Reshaping a minibinder against a bacterial winged helix-turn-helix regulator

A proline, its rigid ring exposed just after a glycine at the start of a helix, is the landmark of this binding site. The target is a bacterial winged helix-turn-helix transcriptional regulator, and the binder is a 94-residue minibinder. All structures and binding effects here come from computation, not measurement.

Target sequence: MIRPETRELVNRAVRQCLAVRLRLLNRVLSGLYDDALRSLGLRVGQFNLLMGVGAMGPVRPGALAEVLHMDKSTMSRDIDRMCKQGWIASSPAEGARGLALTLTPAGENLLARAMPAWELAQAQAAAQLGPDAVVAVHAAAAGCGFPPSR

Starting binder: SPKTLEEIKEEAAKIFEEVLKEAKKSPKPSKVWKKAQKAFNEALKEIESLKSEGVSPEEVHEAQVELAREYNRIGEEFVEFLVEFRERERRRRR

Structure prediction before any mutation:
Amino acid sequence: MIRPETRELVNRAVRQCLAVRLRLLNRVLSGLYDDALRSLGLRVGQFNLLMGVGAMGPVRPGALAEVLHMDKSTMSRDIDRMCKQGWIASSPAEGARGLALTLTPAGENLLARAMPAWELAQAQAAAQLGPDAVVAVHAAAAGCGFPPSR
Amino acid sequence: SPKTLEEIKEEAAKIFEEVLKEAKKSPKPSKVWKKAQKAFNEALKEIESLKSEGVSPEEVHEAQVELAREYNRIGEEFVEFLVEFRERERRRRR
């Protein structure tokens, strides 16, 4: 049993906590993308990695994690699974130690087949948020360095 | 009589265009745009319901993707407008 004054403090924090709100929005939006991608055997996290490797490949895993603001160990596990499925290949990086990631032909095909499903999810996400929130999300992400300036 | 897939898509797309034009003239563009959000969600559900009328799941999905592409196209145009609108309103307050 918690004290009434502690309960009041916790209730106020829950109403105001940005981390809680962002976690909720991430769950709701990710569900829209996961649902749209389900028939292809993809979740949104894997789709995002396909896009990242496709756009930046050949790319070192560390550089990809930094650009996507992903936890390196989480990304490594997902990349390992996707390599085993034949979607991503790793090979020695030219002129450096370590590995570089590229899409295989199967990965490229999968990405192309996923784009229509992603477009449906994108529209549903935008409709869920509304344009004020879409503008705010883009601005906030840019302030955190995404997408990276080049 | 029940609407066809094409009628649902065309009616929604017309609403998106009309709402975009109305929103660009409004002092409260995002409030006006809510009509397009509602029309999109309703059209998605209406298209989905045609599965029980015998329309194949593949045709329903394809129609929903086409509707989403149109909503995204017009929505991107509106988001660009909204950014510019907010910048002009900020300058007017000076």
């Amino acid at each position: 049993m918690i004290r009434p004054e502690t309960r009041e403090l916790v209730n106020r924090a829950v109403r105001q906590c940005l981390a809680v709100r962002l976690r909720l929005l991430n769950r709701v939006l990710s569900g829209l993308y996961d649902d749209a991608l389900r028939s292809l055997g993809l979740r949104v996290g894997q789709f995002n990695l396909l896009m990242g490797v496709g756009a930046m490949g050949p790319v070192r895993p560390g550089a990809l994690a930094e650009v996507l603001h992903m936890d390196k160990s989480t990304m490594s596990r997902d990349i390992d699974r996707m390599c085993k499925q034949g979607w991503i290949a790793s090979s020695p990086a030219e002129g450096a130690r370590g590995l570089a990631l590229t899409l295989t032909p199967a990965g490229e095909n999968l990405l192309a087949r996923a784009m229509p499903a992603w477009e449906l999810a994108q529209a549903q996400a935008a409709a869920q948020l509304g344009p004020d929130a879409v503008v705010a999300v883009h601005a906030a992400a840019a302030g955190c360095g995404f997408p990276p300036s080049r | 009589s029940p609407k066809t897939l094409e009628e649902i898509k065309e009616e929604a797309a017309k609403i998106f265009e009309e709402v975009l034009k109305e929103a660009k003239k409004s002092p409260k563009p995002s409030k006006v745009w809510k009509k397009a959000q509602k029309a999109f969600n309703e059209a998605l559900k209406e298209i989905e319901s045609l599965k029980s009328e015998g329309v194949s799941p593949e045709e329903v999905h394809e129609a929903q993707v086409e509707l989403a592409r149109e909503y995204n196209r017009i929505g991107e145009e509106f988001v660009e407008f909204l950014v510019e609108f907010r910048e002009r309103e900020r300058r007017r307050r000076r």

The proline is target P131, with D132, V134 and V135 just beyond it. The preceding target helix presents P116, E119, L120, A123, Q124 and A127. The binder covers this surface with its second helix (including positions 30 to 44) and its third (including 61 to 86). Each mutant is made from the current lead, initially the starting binder, and compared with it.

The complex bearing S30M, Q37F, A68R and Y71Q is likely far looser than that of the current lead. Originally, binder S30 hydrogen-bonds to target D132 and Q37 to the backbone of A127, while A68 meets target L120 and Y71 covers A123 and A127. The mutant cannot be placed reliably. Losing both hydrogen-bonding side chains could hurt, as could crowding at 68.

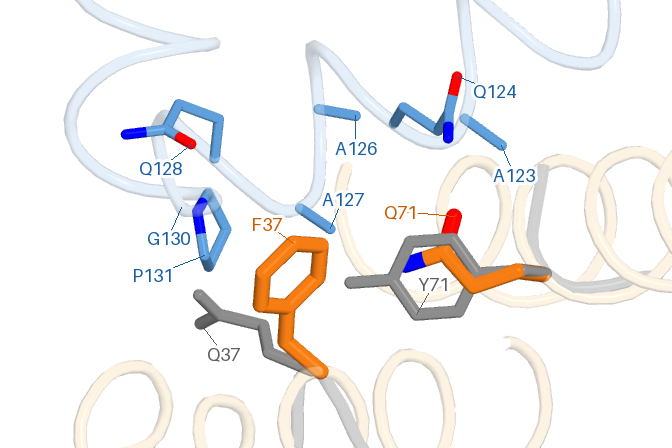
Q37F and Y71Q overlaid on the lead's pose near target A123 and A127, with old side chains gray, new ones orange and target residues blue. Only one of the repeated predictions is pictured each time, with dashes for its possible hydrogen bonds; the description keeps to bonds found in a majority of the models.

Introducing L82H decreases the binder's predicted affinity. Leucine rests against target P131, whereas histidine only grazes D132 and V135. Binder V83 and R86 also lose their packing against target V135 and D132, respectively. A polar ring is probably a poorer partner for the nonpolar proline, and L82 stays.

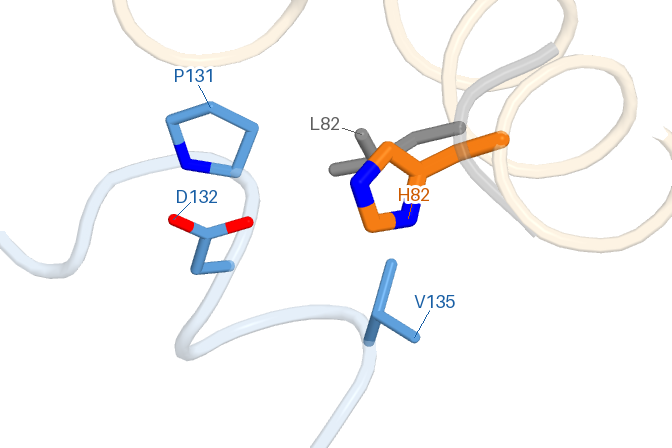
L82H beside target P131, D132 and V135.

With F40L, Y71R, F78V and R86M, the modelled association seems to deteriorate sharply. In the lead, binder F40 and Y71 lie over target A123 and A127, F78 meets P131, and R86 forms a salt bridge with D132. No dependable arrangement emerges for the mutant. Removing three aromatic rings and a charge pair plausibly strips away too much.

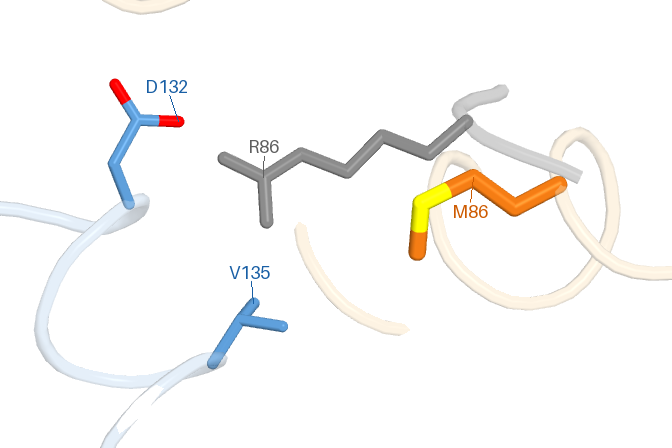
R86M overlaid on the lead's pose, near target D132 and V135.

The next change is Q64K, and the predicted outcome for binding is an improvement. Glutamine, early in the third helix, hardly reaches target L120, but lysine settles against it. The run of methylene groups beneath lysine's charge probably serves as a nonpolar surface for the leucine. This mutant becomes the current lead.

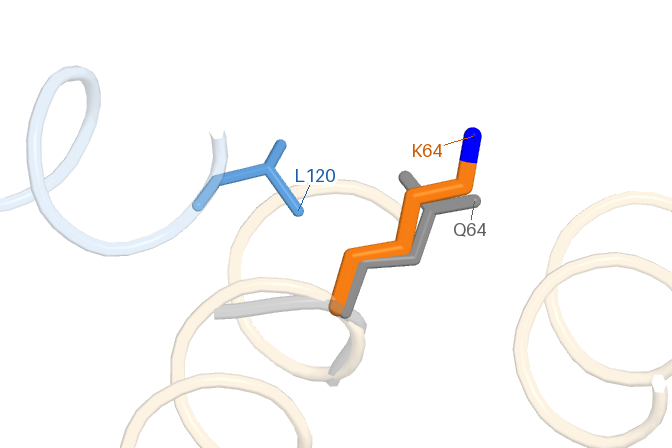
Q64K beside target L120.

The A68Q mutant, modelled with the target, is seemingly a much weaker binder. Alanine sits against target L120, and with glutamine the complex has no trustworthy geometry. This lone change suggests that the helices approach too closely here to admit a longer, polar side chain. A68 stays.

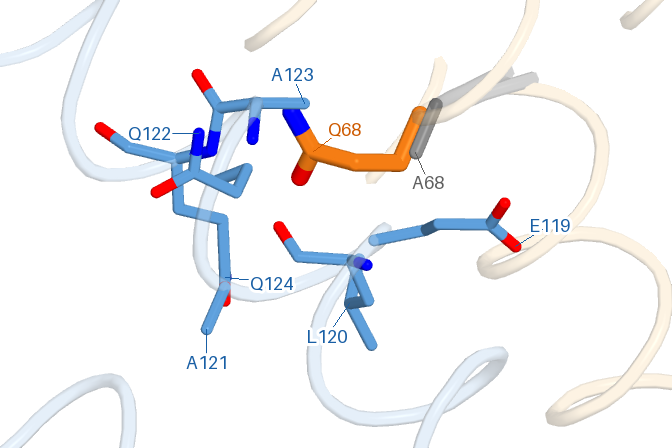
A68Q overlaid on the lead's pose, facing target E119 through Q124.

The binder bearing Q37A, N41D, V65T and N72H is predicted to fall far short of the current lead. In the lead, binder Q37 hydrogen-bonds to the target backbone at A127, and N72 does so at E119 and A123. Binder V65 meets target P116, and N41 skims A127. The mutant's placement is uncertain. Disrupted backbone bonds are a reasonable suspect, though the four changes cannot be separated.

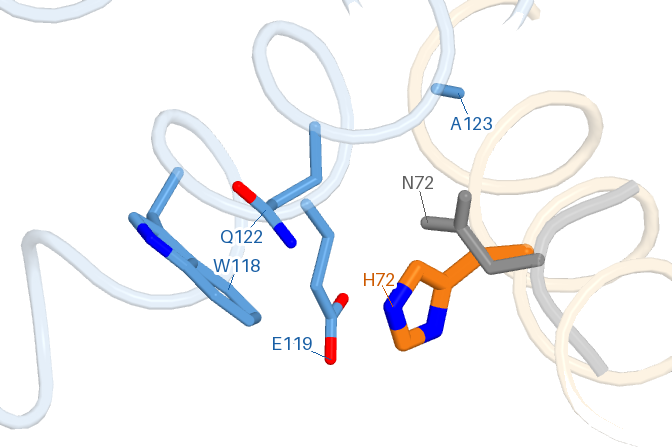
N72H among target W118, E119, Q122 and A123.

The complex bearing R69K is predicted to be about as tight as that of the current lead. Lysine still leans on target E119 but lacks arginine's salt bridge. Meanwhile, binder N72 gains a hydrogen bond to E119 and contact with target Q122, which may compensate. The lead keeps R69.

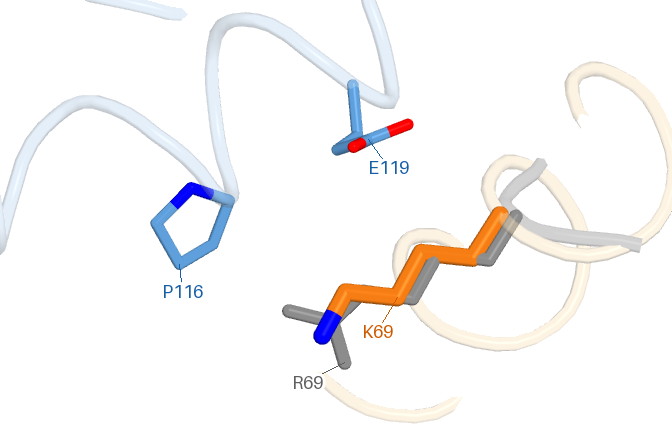
R69K near target P116 and E119.

Introducing A68I, Y71I, L82M and R86K greatly decreases computed affinity. The original residues span the site, from target L120 past A123 and A127 to P131, D132 and V135, and the new contacts cannot be read with confidence. Branched isoleucine may crowd position 68, consistent with A68Q, but the other changes could contribute.

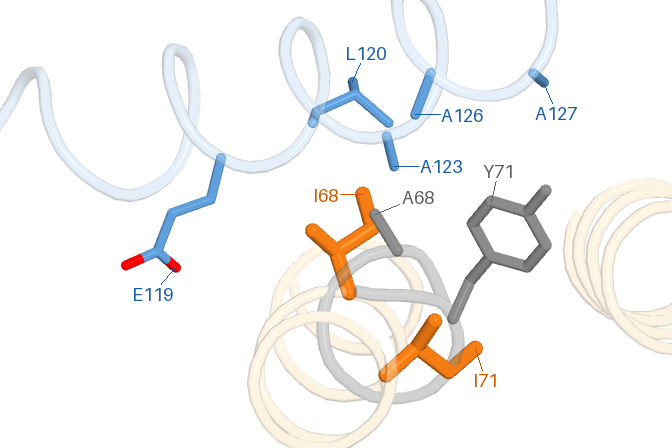
A68I and Y71I facing target L120, A123 and A127.

With H61E, the modelled association seems to improve. Both histidine and glutamate merely brush target L120 from the edge of the interface, so the contacts do not explain the gain. Altered charge or a steadier third helix might. E61 joins K64 in the current lead.

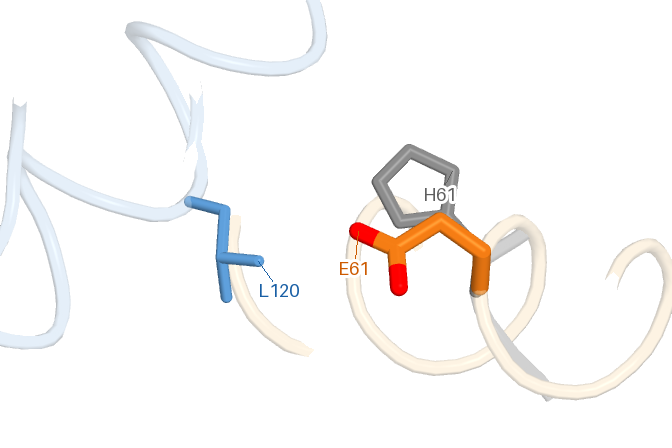
H61E near target L120.

The next change is W33F, and the predicted outcome is essentially unchanged binding. Either ring reaches from the second helix to target P131, suggesting that tryptophan's extra bulk is dispensable. Binder V79 picks up a contact with target V134, without evident benefit. The lead retains W33.

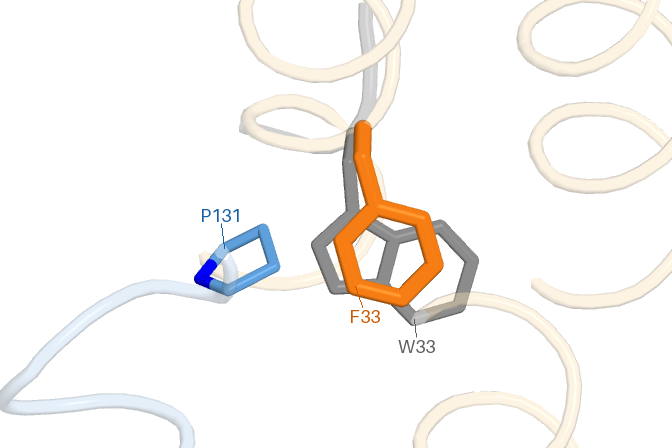
W33F beside target P131.

The mutant carrying E61K, K64L, V79T and L82M is, as modelled, a much weaker binder. Binder K61 only grazes target S39, L64 still meets L120, and T79, like valine, makes just glancing contacts. Binder M82 trades target P131 and D132 for V135, while Y71 loses target A127 and V83 loses V135. The thinner packing and the charge reversal at 61 may both matter, and the lead stands.

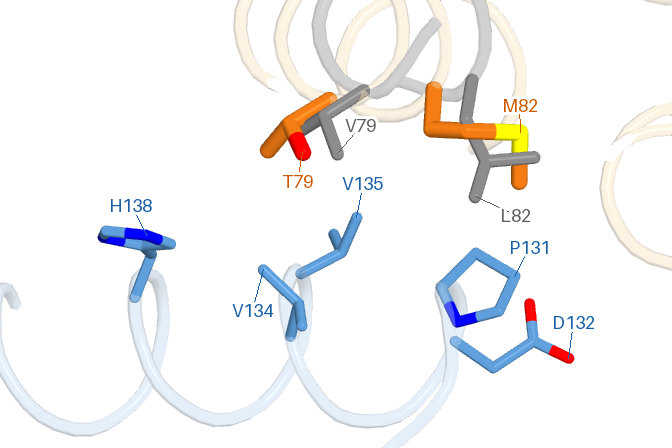
L82M and V79T near target P131, D132, V134, V135 and H138.

The binder bearing F40M, V65T, N72L and R86Y is expected to underperform the current lead. Binder M40 keeps target A123 and A127 but loses Q124, and T65 stays on P116. Binder L72 lies against target E119, Q122 and A123 without asparagine's backbone bonds, and Y86 offers D132 a hydrogen bond in place of a salt bridge. Added packing by binder Q37 and Y71 apparently cannot repay these losses.

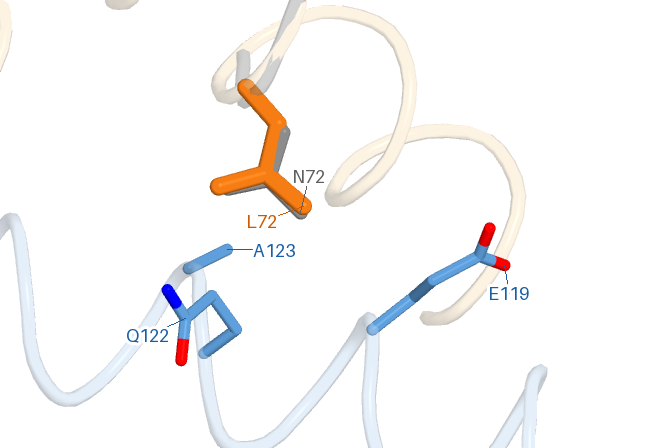
N72L among target E119, Q122 and A123.

The complex bearing F40M, F78M, L82P and R86H is likely far looser than that of the current lead, and its modelled arrangement is unreliable. The changes alter the binder's ring over target A123, Q124 and A127, two partners of target P131, and the arginine paired with D132. Proline, lacking a backbone amide hydrogen, may also distort the third helix.

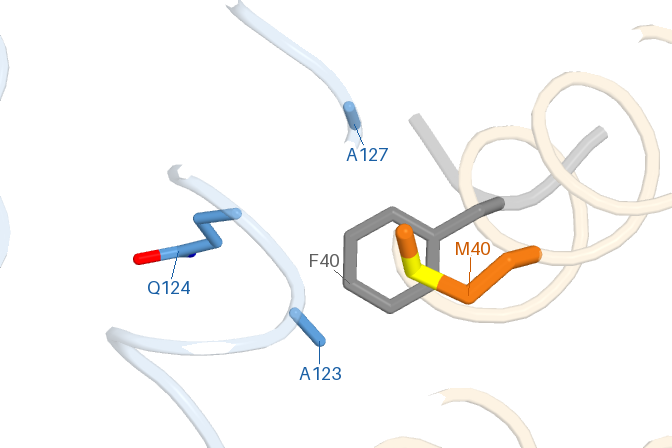
F40M facing target A123, Q124 and A127.

Introducing W33F, K64Q, Y71F and R86L greatly decreases predicted affinity. Both phenylalanines preserve their predecessors' contacts. However, binder Q64 slips back to grazing target L120, and L86 gives up the D132 salt bridge without finding a lasting partner. Binder Q37 also loses its bond to target A127, and L82 its contact with D132. The changes at 64 and 86 are therefore the likelier causes.

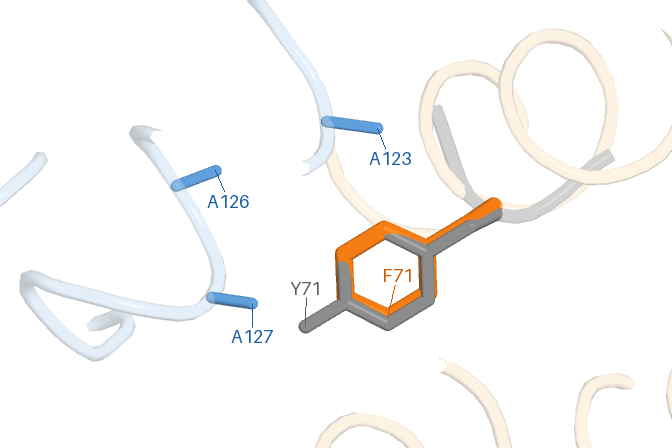
Y71F facing target A123, A126 and A127.

With W33F, V65I, Y71F and G75F, the modelled association seems to improve. Binder F33 stays on target P131, I65 on P116, and F71 on A123 and A127. Where binder G75 has no persistent contact, phenylalanine reaches target A126, G130, P131 and V134, and binder V79 now meets P131 too. Filling the corner between the target helices is the most plausible source of the gain, although G75F is never tested alone. All four changes are kept.

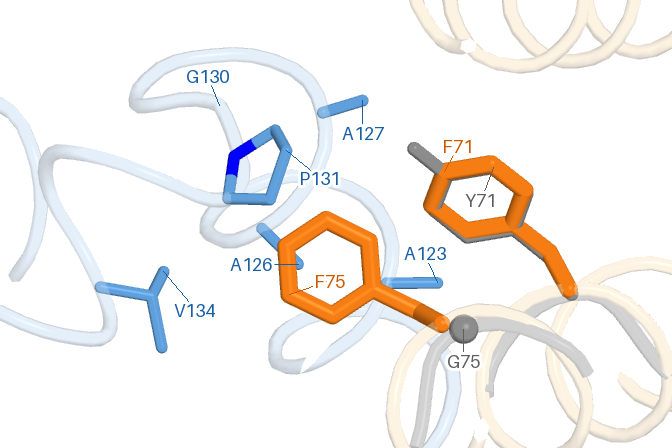
Y71F and G75F among target A123, A126, A127, G130, P131 and V134.

This mutant is the best design overall, predicted to bind far better than the start, with a confidently modelled interface. It carries W33F, H61E, Q64K, V65I, Y71F and G75F.

Final binder: SPKTLEEIKEEAAKIFEEVLKEAKKSPKPSKVFKKAQKAFNEALKEIESLKSEGVSPEEVEEAKIELAREFNRIFEEFVEFLVEFRERERRRRR

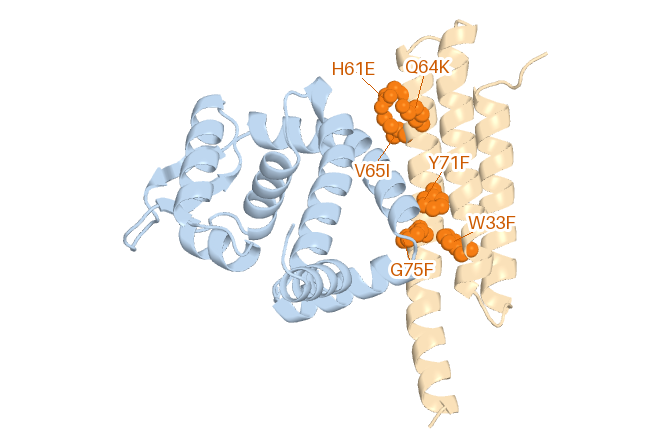
The whole final complex, with the target pale blue, the binder pale orange and side chains that differ from the start as orange spheres.

For this target, the predictions favor nonpolar cover around P131, supplied by binder F33, F75, F78, V79 and L82, and aromatic rings at binder 40 and 71 over the small target residues A123 and A127. Target L120 suits a small alanine at binder 68 and a long lysine at 64, while P116 accepts valine or isoleucine at 65. Glutamate is favored over histidine at binder 61, for unclear reasons.

The favored designs also keep their polar anchors: binder amides Q37 and N72 on the target backbone, and S30 and R86 on target D132, though these positions are only ever changed alongside others. Binder position 69 tolerates arginine or lysine, and 33 tryptophan or phenylalanine. The predictions argue against enlarging binder A68, placing histidine or probably proline at 82, and giving up several anchors or aromatic rings at once.